The target is an IGFBP N-terminal domain-containing protein from bacteria.

Target sequence: MICTTVREGQDCVFMTAQGCSYNEGSCLPIIDECKGCQRCAEFASGVYCTAAPDPSLKWKNGNCNMATHIKTATETQKQKLNPIKASKRR

Starting nanobody, numbered sequentially along the chain: QVQLQESGGGLVQAGGSLRLSCVASGRISSDDLMVWFRQAPGKERKFVAAIVDDYTRYAESVKGRFTISRDNAKNTVHLQMNSLKPEDTAVYYCHSYNEYYLEGYWGKGTQVTVSS

Predicted structure:
């Protein structure tokens, strides 16, 4: 059903005729780890993920499996060719 | 295609405990959002708890009393319900949501009845 709460206009399995059924009546906004992901969308009430209704749950055990902005799998042709030392923060 | 089967419901006195199970027969990833909902007679379906991997979210009405957990090896999600109250009486539904395909699947539900 089409969302009438925080992601107005997006089709959602949790939307009902009585309102959003997720959590306390809405999806939750993105967290900082989500910034740069193509799934982030701006709405009147904030920035939300178009896929995950509860983004913070996706990042607790490492990277969100839906993220499009994590560069660990692919280098672009514009990146430096020098070796980059991995750290436990990367 | 995911099929969900809940079990563990029944009749219990107020203050008692029940443990619900939801077994999935199909492709469920630990990255999928698993949710318990409940529906009291004549009322809307209400959110109870959600889990992705080990991380959880609870409705305010059940915090401290209910615990959602998962057993990835058995493709099962549990809801431990303690300190049960008559207002917890409902059919409890397991729901699996695949965030990549934006698809949700429902179990058939299990009845929980809490007598005062």
């Amino acid at each position: 059903m089409i969302c009438t709460t925080v992601r107005e206009g997006q089709d959602c399995v949790f939307m009902t005729a009585q309102g959003c059924s997720y959590n306390e009546g809405s999806c939750l906004p993105i967290i900082d780890e989500c910034k740069g992901c193509q799934r982030c969308a701006e709405f009147a009430s904030g920035v939300y993920c178009t896929a995950a209704p509860d983004p913070s749950l996706k990042w607790k055990n490492g990277n969100c499996n839906m993220a499009t902005h994590i560069k660990t799998a692919t280098e672009t042709q514009k990146q430096k060719l020098n070796p980059i030392k991995a750290s436990k923060r990367r | 295609q995911v099929q969900l089967q809940e079990s563990g419901g029944g009749l219990v006195q107020a203050g008692g405990s029940l443990r619900l199970s939801c077994v999935a027969s199909g492709r469920i990833s630990s990255d999928d959002l698993m949710v318990w909902f409940r529906q009291a007679p004549g009322k809307e379906r209400k959110f109870v708890a959600a889990i992705v991997d080990d991380y959880t979210r609870y409705a305010e009405s059940v915090k401290g009393r209910f615990t959602i957990s998962r057993d990835n090896a058995k493709n099962t999600v549990h809801l431990q319900m303690n300190s049960l109250k008559p207002e917890d009486t409902a059919v409890y539904y397991c729901h699996s949501y695949n965030e990549y395909y934006l698809e949700g699947y429902w179990g058939k539900g299990t009845q929980v009845t809490v007598s005062s």

Every structure and binding outcome here comes from a prediction model, and none has been measured in an experiment.

## Positions 33 and 54

The binder's Leu33, in CDR1, rests against the target's Phe14, Tyr22 and Pro53, while its Asp54, in CDR2, only grazes the target's Asn61. What does Leu33Phe + Asp54Val do?

Predicted binding is improved, and this candidate becomes the incumbent, the design to beat. Phe33 keeps the target's Pro53 but trades Phe14 and Tyr22 for Ala52, Asp54 and Lys58. Val54 makes no lasting contact. The broad ring may suit this stretch of the target, though either swap could be responsible.

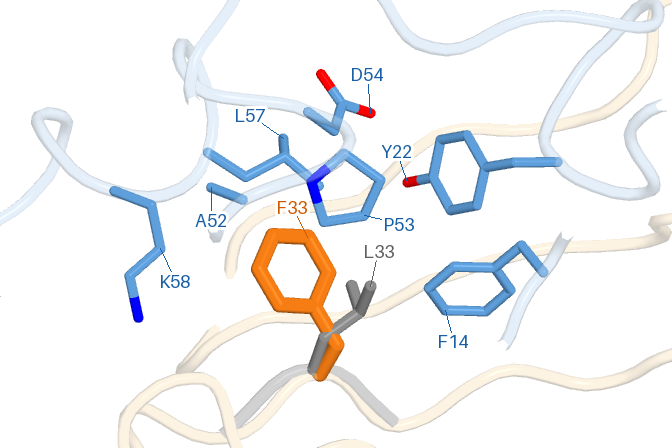
Leu33Phe, with the old side chain gray, the new one orange, and target residues including Phe14, Pro53 and Lys58 blue. Throughout, dashed lines are the polar contacts of just the one model drawn; the discussion ignores those that don't recur across predictions.

## Position 95

His95, in the binder's CDR3, lies against the target's Phe14. Would a larger ring, His95Tyr, serve better?

The calculation strongly disfavors it, and the model finds no reliable way to seat the binder. Tyrosine may be too long for the space beside Phe14, but there are no trustworthy contacts to confirm that.

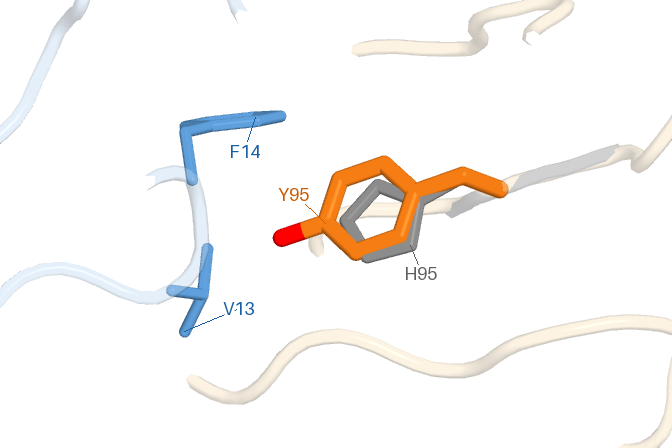
His95Tyr, overlaid on the incumbent's pose, near the target's Val13 and Phe14.

## Position 50

The binder's small Ala50, in CDR2, touches the target's Tyr22. What happens with Ala50Trp?

The candidate is expected to be a far weaker binder, and its placement is uncertain. Where a methyl group already reaches the target, there is probably no room for an indole.

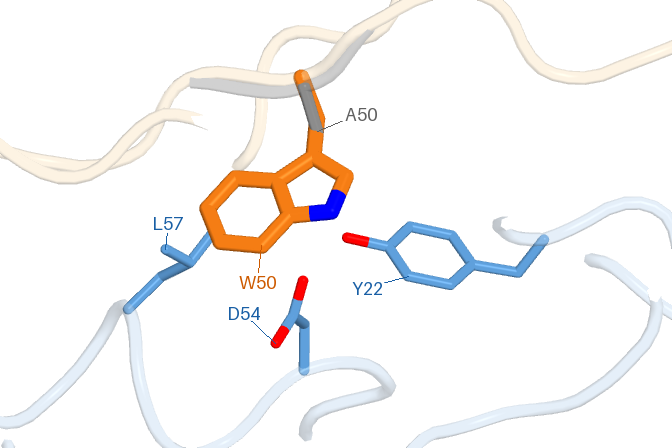
Ala50Trp, overlaid on the incumbent's pose, near the target's Tyr22, Asp54 and Leu57.

## Positions 59 and 99

Ala59, in the binder's CDR2, brushes the target's Glu24. Glu99, in CDR3, touches the target's Ala51, Ala52 and Met66 and forms a salt bridge with Lys58. How does Ala59Gln + Glu99Val fare?

It comes out far behind in the prediction. Gln59 remains marginal, and Val99 keeps only Met66. The binder's Asp31 takes up a salt bridge with the target's Lys58, evidently without making up the difference. Losing the glutamate's charge and reach is the likelier cause, although the swaps are not tested apart.

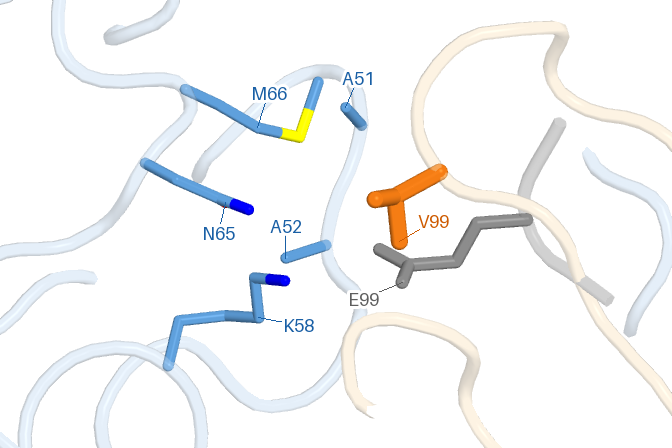
Glu99Val beside the target's Ala51, Ala52, Lys58 and Met66.

## Position 57

Arg57, in the binder's CDR2, lies along the target's Leu28, forms a salt bridge with its Asp54 and hydrogen-bonds to its Ser56. Can Arg57Ile offer a hydrophobic alternative?

Predicted binding is greatly reduced. Ile57 meets the target's Asn23 and Leu57 instead, and the binder shifts. A short hydrocarbon can neither pair with a carboxylate nor donate a hydrogen bond, which probably explains the loss.

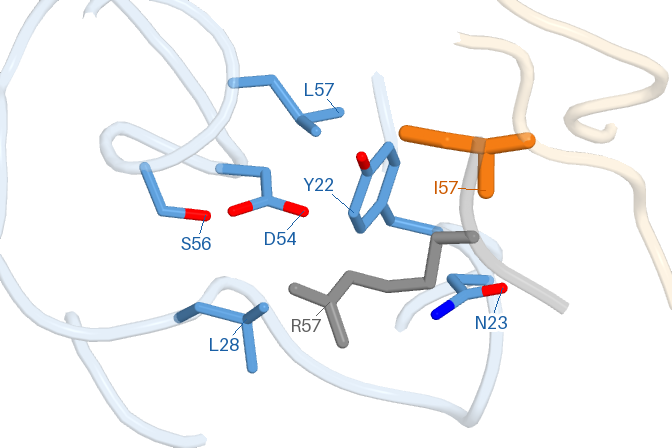
Arg57Ile among the target's Asn23, Leu28, Asp54, Ser56 and Leu57.

## Positions 33 and 104

The binder's Phe33 covers the target's Ala52, Pro53, Asp54 and Lys58, while Gly104, in CDR3, just reaches the target's Val13. What if they exchange side chains, in Phe33Gly + Gly104Phe?

This candidate is predicted to bind far more weakly, with no dependable pose. Removing one ring could leave a hollow, and adding the other could crowd Val13. The pair cannot tell us which matters more.

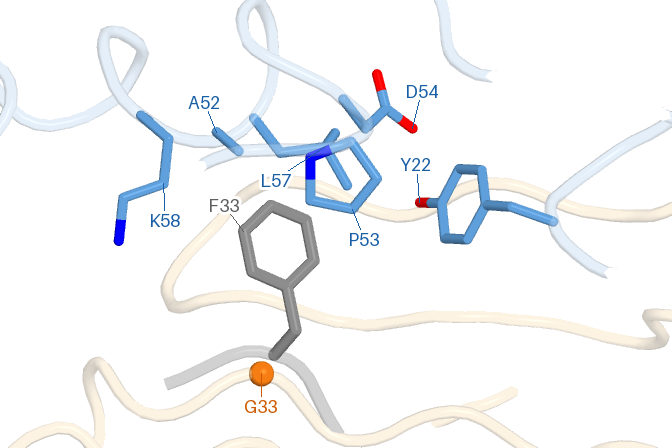
Phe33Gly, overlaid on the incumbent's pose, near the target's Ala52, Pro53, Asp54 and Lys58.

## Position 97

Tyr97, in the binder's CDR3, contacts the target's Val13, Phe14, Ala51 and Pro53, and hydrogen-bonds to the backbone of Ala51. Tyr97Phe removes only the hydroxyl, so how much can it matter?

The prediction puts it far behind. Phe97 retains Phe14 and Pro53 but loses Val13 and Ala51, hydrogen bond included, and the binder moves. The hydroxyl appears to hold the ring, and perhaps the whole binder, in register.

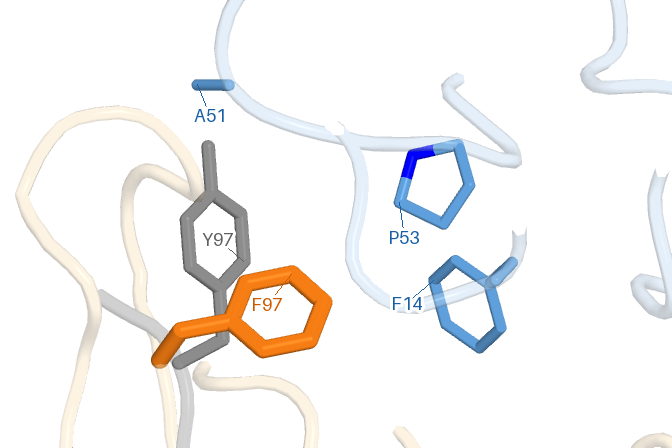
Tyr97Phe near the target's Phe14, Ala51 and Pro53, with the earlier binder overlaid on the new pose.

## Position 56

Thr56, in the binder's CDR2, has only glancing contact with the target's Leu57. Does Thr56Ala make a difference?

The calculation favors it, so Ala56 joins Phe33 and Val54 in the incumbent. The alanine is just as peripheral, but the binder's Val52 regains a contact with the target's Lys58 that the first candidate had lost. Removing a branched side chain may let the loop settle, though the contacts say little.

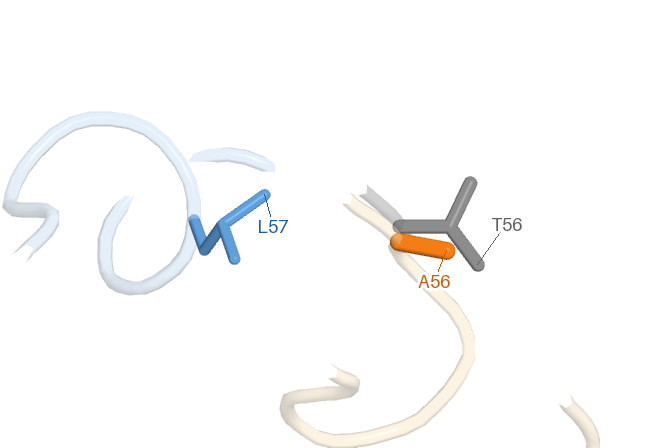
Thr56Ala beside the target's Leu57.

## A branched side chain at 33

The binder's Phe33 still spans the target's Ala52 to Asp54 and Lys58. Is Phe33Val hydrophobic enough to do the job?

A much weaker binder is expected. Val33 scarcely reaches the target's Leu57 and Lys58, and the pose changes, parting the binder's Ala50 from the target's Tyr22. Valine seems too short to fill the space the ring occupies.

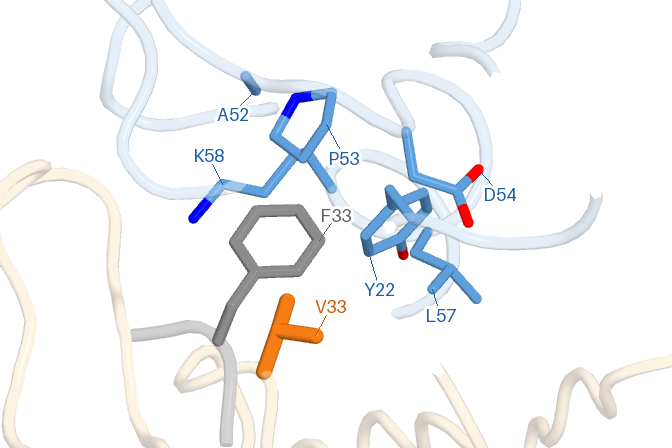
Phe33Val near the target's Ala52, Pro53, Leu57 and Lys58.

## Position 50 again

The binder's Ala50 remains against the target's Tyr22. Does Ala50Trp behave differently now that position 56 is alanine?

Once more, predicted binding is sharply reduced and no convincing pose emerges. The repeat supports the idea of a tight space.

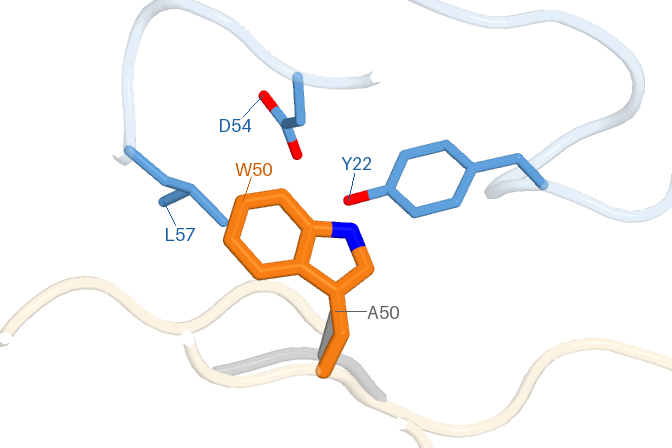
Ala50Trp, overlaid on the incumbent's pose, beside the target's Tyr22 and Leu57.

## Histidine at 97

The binder's Tyr97 combines ring contacts with a hydrogen bond to the target's Ala51 backbone. Histidine is also aromatic and can donate a hydrogen bond, so what of Tyr97His?

It is heavily disfavored by the calculation. His97 only skims the target's Val13, Ala51 and Pro53, the bond is absent, and the binder shifts. Taken with the phenylalanine result, this suggests that the site needs both a ring and a donor at tyrosine's reach.

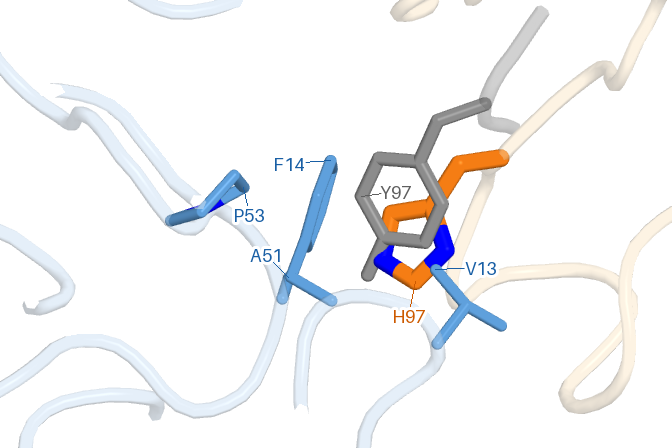
Tyr97His among the target's Val13, Phe14, Ala51 and Pro53.

## Position 58

Tyr58, in the binder's CDR2, makes slight contact with the target's Asn23. What follows from Tyr58Asn?

Predicted binding is essentially unchanged, and the incumbent stays. Asn58 grazes the same residue, so this ring probably contributes little to the interface.

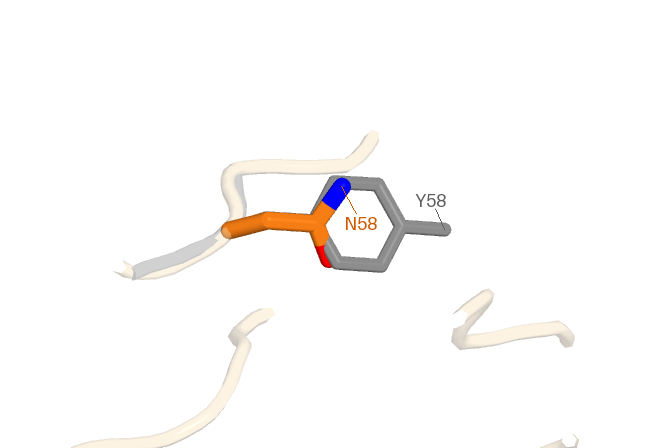
Tyr58Asn, with no target residue close enough to be drawn.

## Positions 33 and 59

The binder's Phe33 lies over the target's Pro53 and its neighbors, and Ala59 sits at the fringe by the target's Glu24. Where does Phe33Val + Ala59Phe land?

It is predicted to bind much more weakly. Phe59 does settle against Glu24, but Val33 again falls short and the binder is displaced. Phe33Val alone produces a similarly large drop, so the new ring offers no evident rescue.

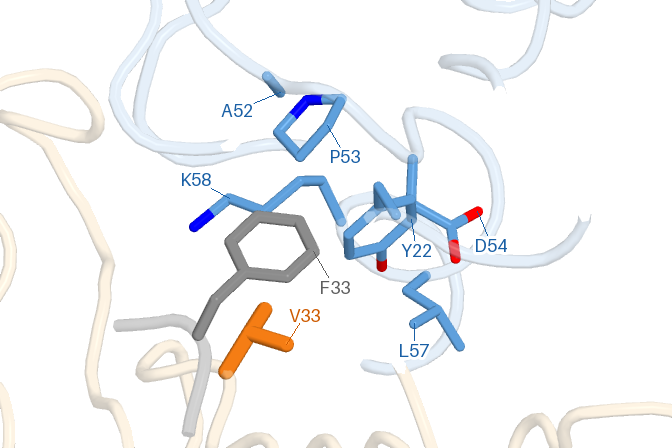
Phe33Val near the target's Tyr22, Pro53, Asp54 and Lys58.

## A hydroxyl at 33

The ring of the binder's Phe33 lies close to the target's Ala52, Pro53, Asp54 and Lys58. What does the extra hydroxyl of Phe33Tyr bring?

This candidate comes out behind in the prediction, though by less than the valine does. Tyr33 keeps all those contacts and adds a hydrogen bond to the backbone of the target's Asp54, so the contacts do not explain the result. Stripping water from the hydroxyl may cost more than the bond repays.

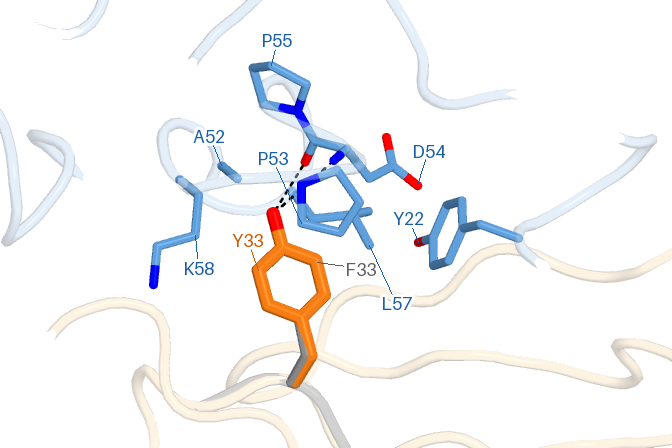
Phe33Tyr beside the target's Ala52, Pro53, Asp54, Pro55 and Lys58.

## Position 55

In the incumbent, Tyr55 of CDR2 leans on the target's Lys60 and Asn61. What happens when Tyr55Ala removes the ring?

The candidate is predicted to bind more tightly and becomes the incumbent. Ala55 touches the target's Leu57 and Lys60, while the binder's Val54 now meets Asn61. The smaller residue plausibly lets the loop nestle closer to the end of the target's short helix.

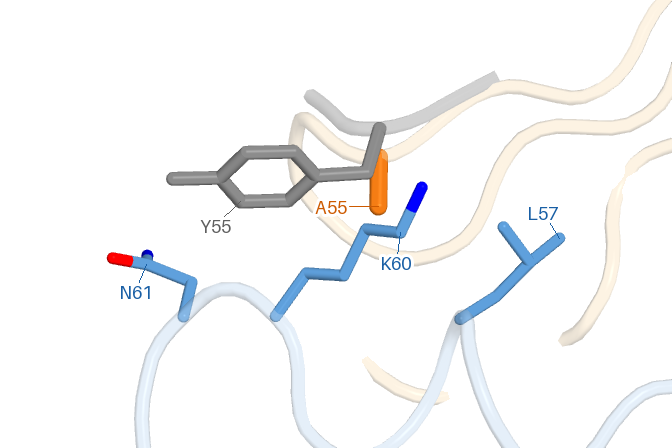
Tyr55Ala beside the target's Leu57, Lys60 and Asn61.

## Serine at 56

The binder's Ala56 is only just within reach of the target's Leu57. How does Ala56Ser compare?

The prediction is about level, and alanine is retained. Ser56 makes the same faint contact. Since serine is tolerated, threonine's earlier disadvantage may lie in its branching rather than its hydroxyl.

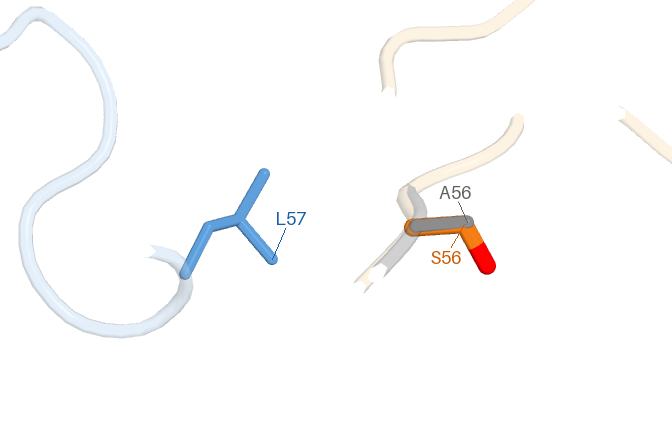
Ala56Ser beside the target's Leu57.

## Position 31

Asp31, in the binder's CDR1, touches the target's Asn65 and hydrogen-bonds through its backbone to the target's Lys58. Does losing the charge, in Asp31Gln, matter?

There is no appreciable change in predicted binding, so Asp31 stays. Gln31 preserves both interactions, presumably because a backbone bond depends little on the side chain.

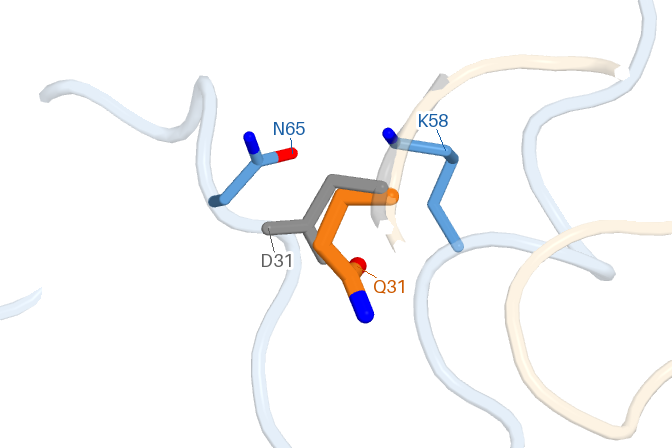
Asp31Gln beside the target's Lys58 and Asn65.

## Valine at 104

The binder's Gly104 hardly meets the target's Val13. What does a hydrophobic side chain, Gly104Val, do here?

Predicted binding is reduced. Val104 does contact Val13, but the binder's Leu102 loses the target's Ala51. The added bulk, or the loss of glycine's flexibility, may disturb CDR3.

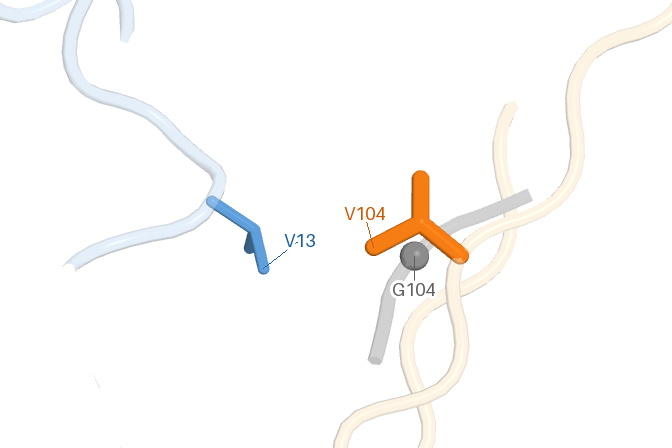
Gly104Val beside the target's Val13.

## What the target asks of a binder

The best design carries Leu33Phe + Asp54Val + Tyr55Ala + Thr56Ala. It comes out far ahead of the starting nanobody in the prediction, with a confidently modelled interface.

Its sequence: QVQLQESGGGLVQAGGSLRLSCVASGRISSDDFMVWFRQAPGKERKFVAAIVDVAARYAESVKGRFTISRDNAKNTVHLQMNSLKPEDTAVYYCHSYNEYYLEGYWGKGTQVTVSS

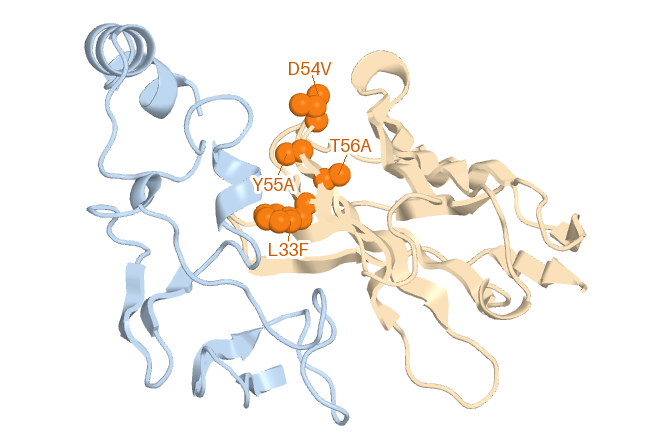
The final complex, with the target pale blue, the binder pale orange and the side chains that differ from the start as orange spheres.

The predictions favor a binder with phenylalanine at 33, spread over the target's Ala52 to Asp54 and Lys58, and tyrosine at 97, reaching the target's Ala51 backbone. They favor a long, positive arginine at 57 to pair with the target's Asp54. Glutamate at 99, opposite the target's Lys58, also looks important, though that rests on a double swap.

Elsewhere on the binder, the calculation prefers modest size: alanine at 50 and 55, alanine or serine at 56, histidine at 95 and glycine at 104. Positions 31 and 58 tolerate the polar replacements tried.

The predictions argue against shrinking or hydroxylating the ring at 33, altering Tyr97, giving up the charge at 57, and adding bulk opposite the target's Val13, Phe14 or Tyr22. A new contact or hydrogen bond is not enough by itself to improve predicted binding to this target.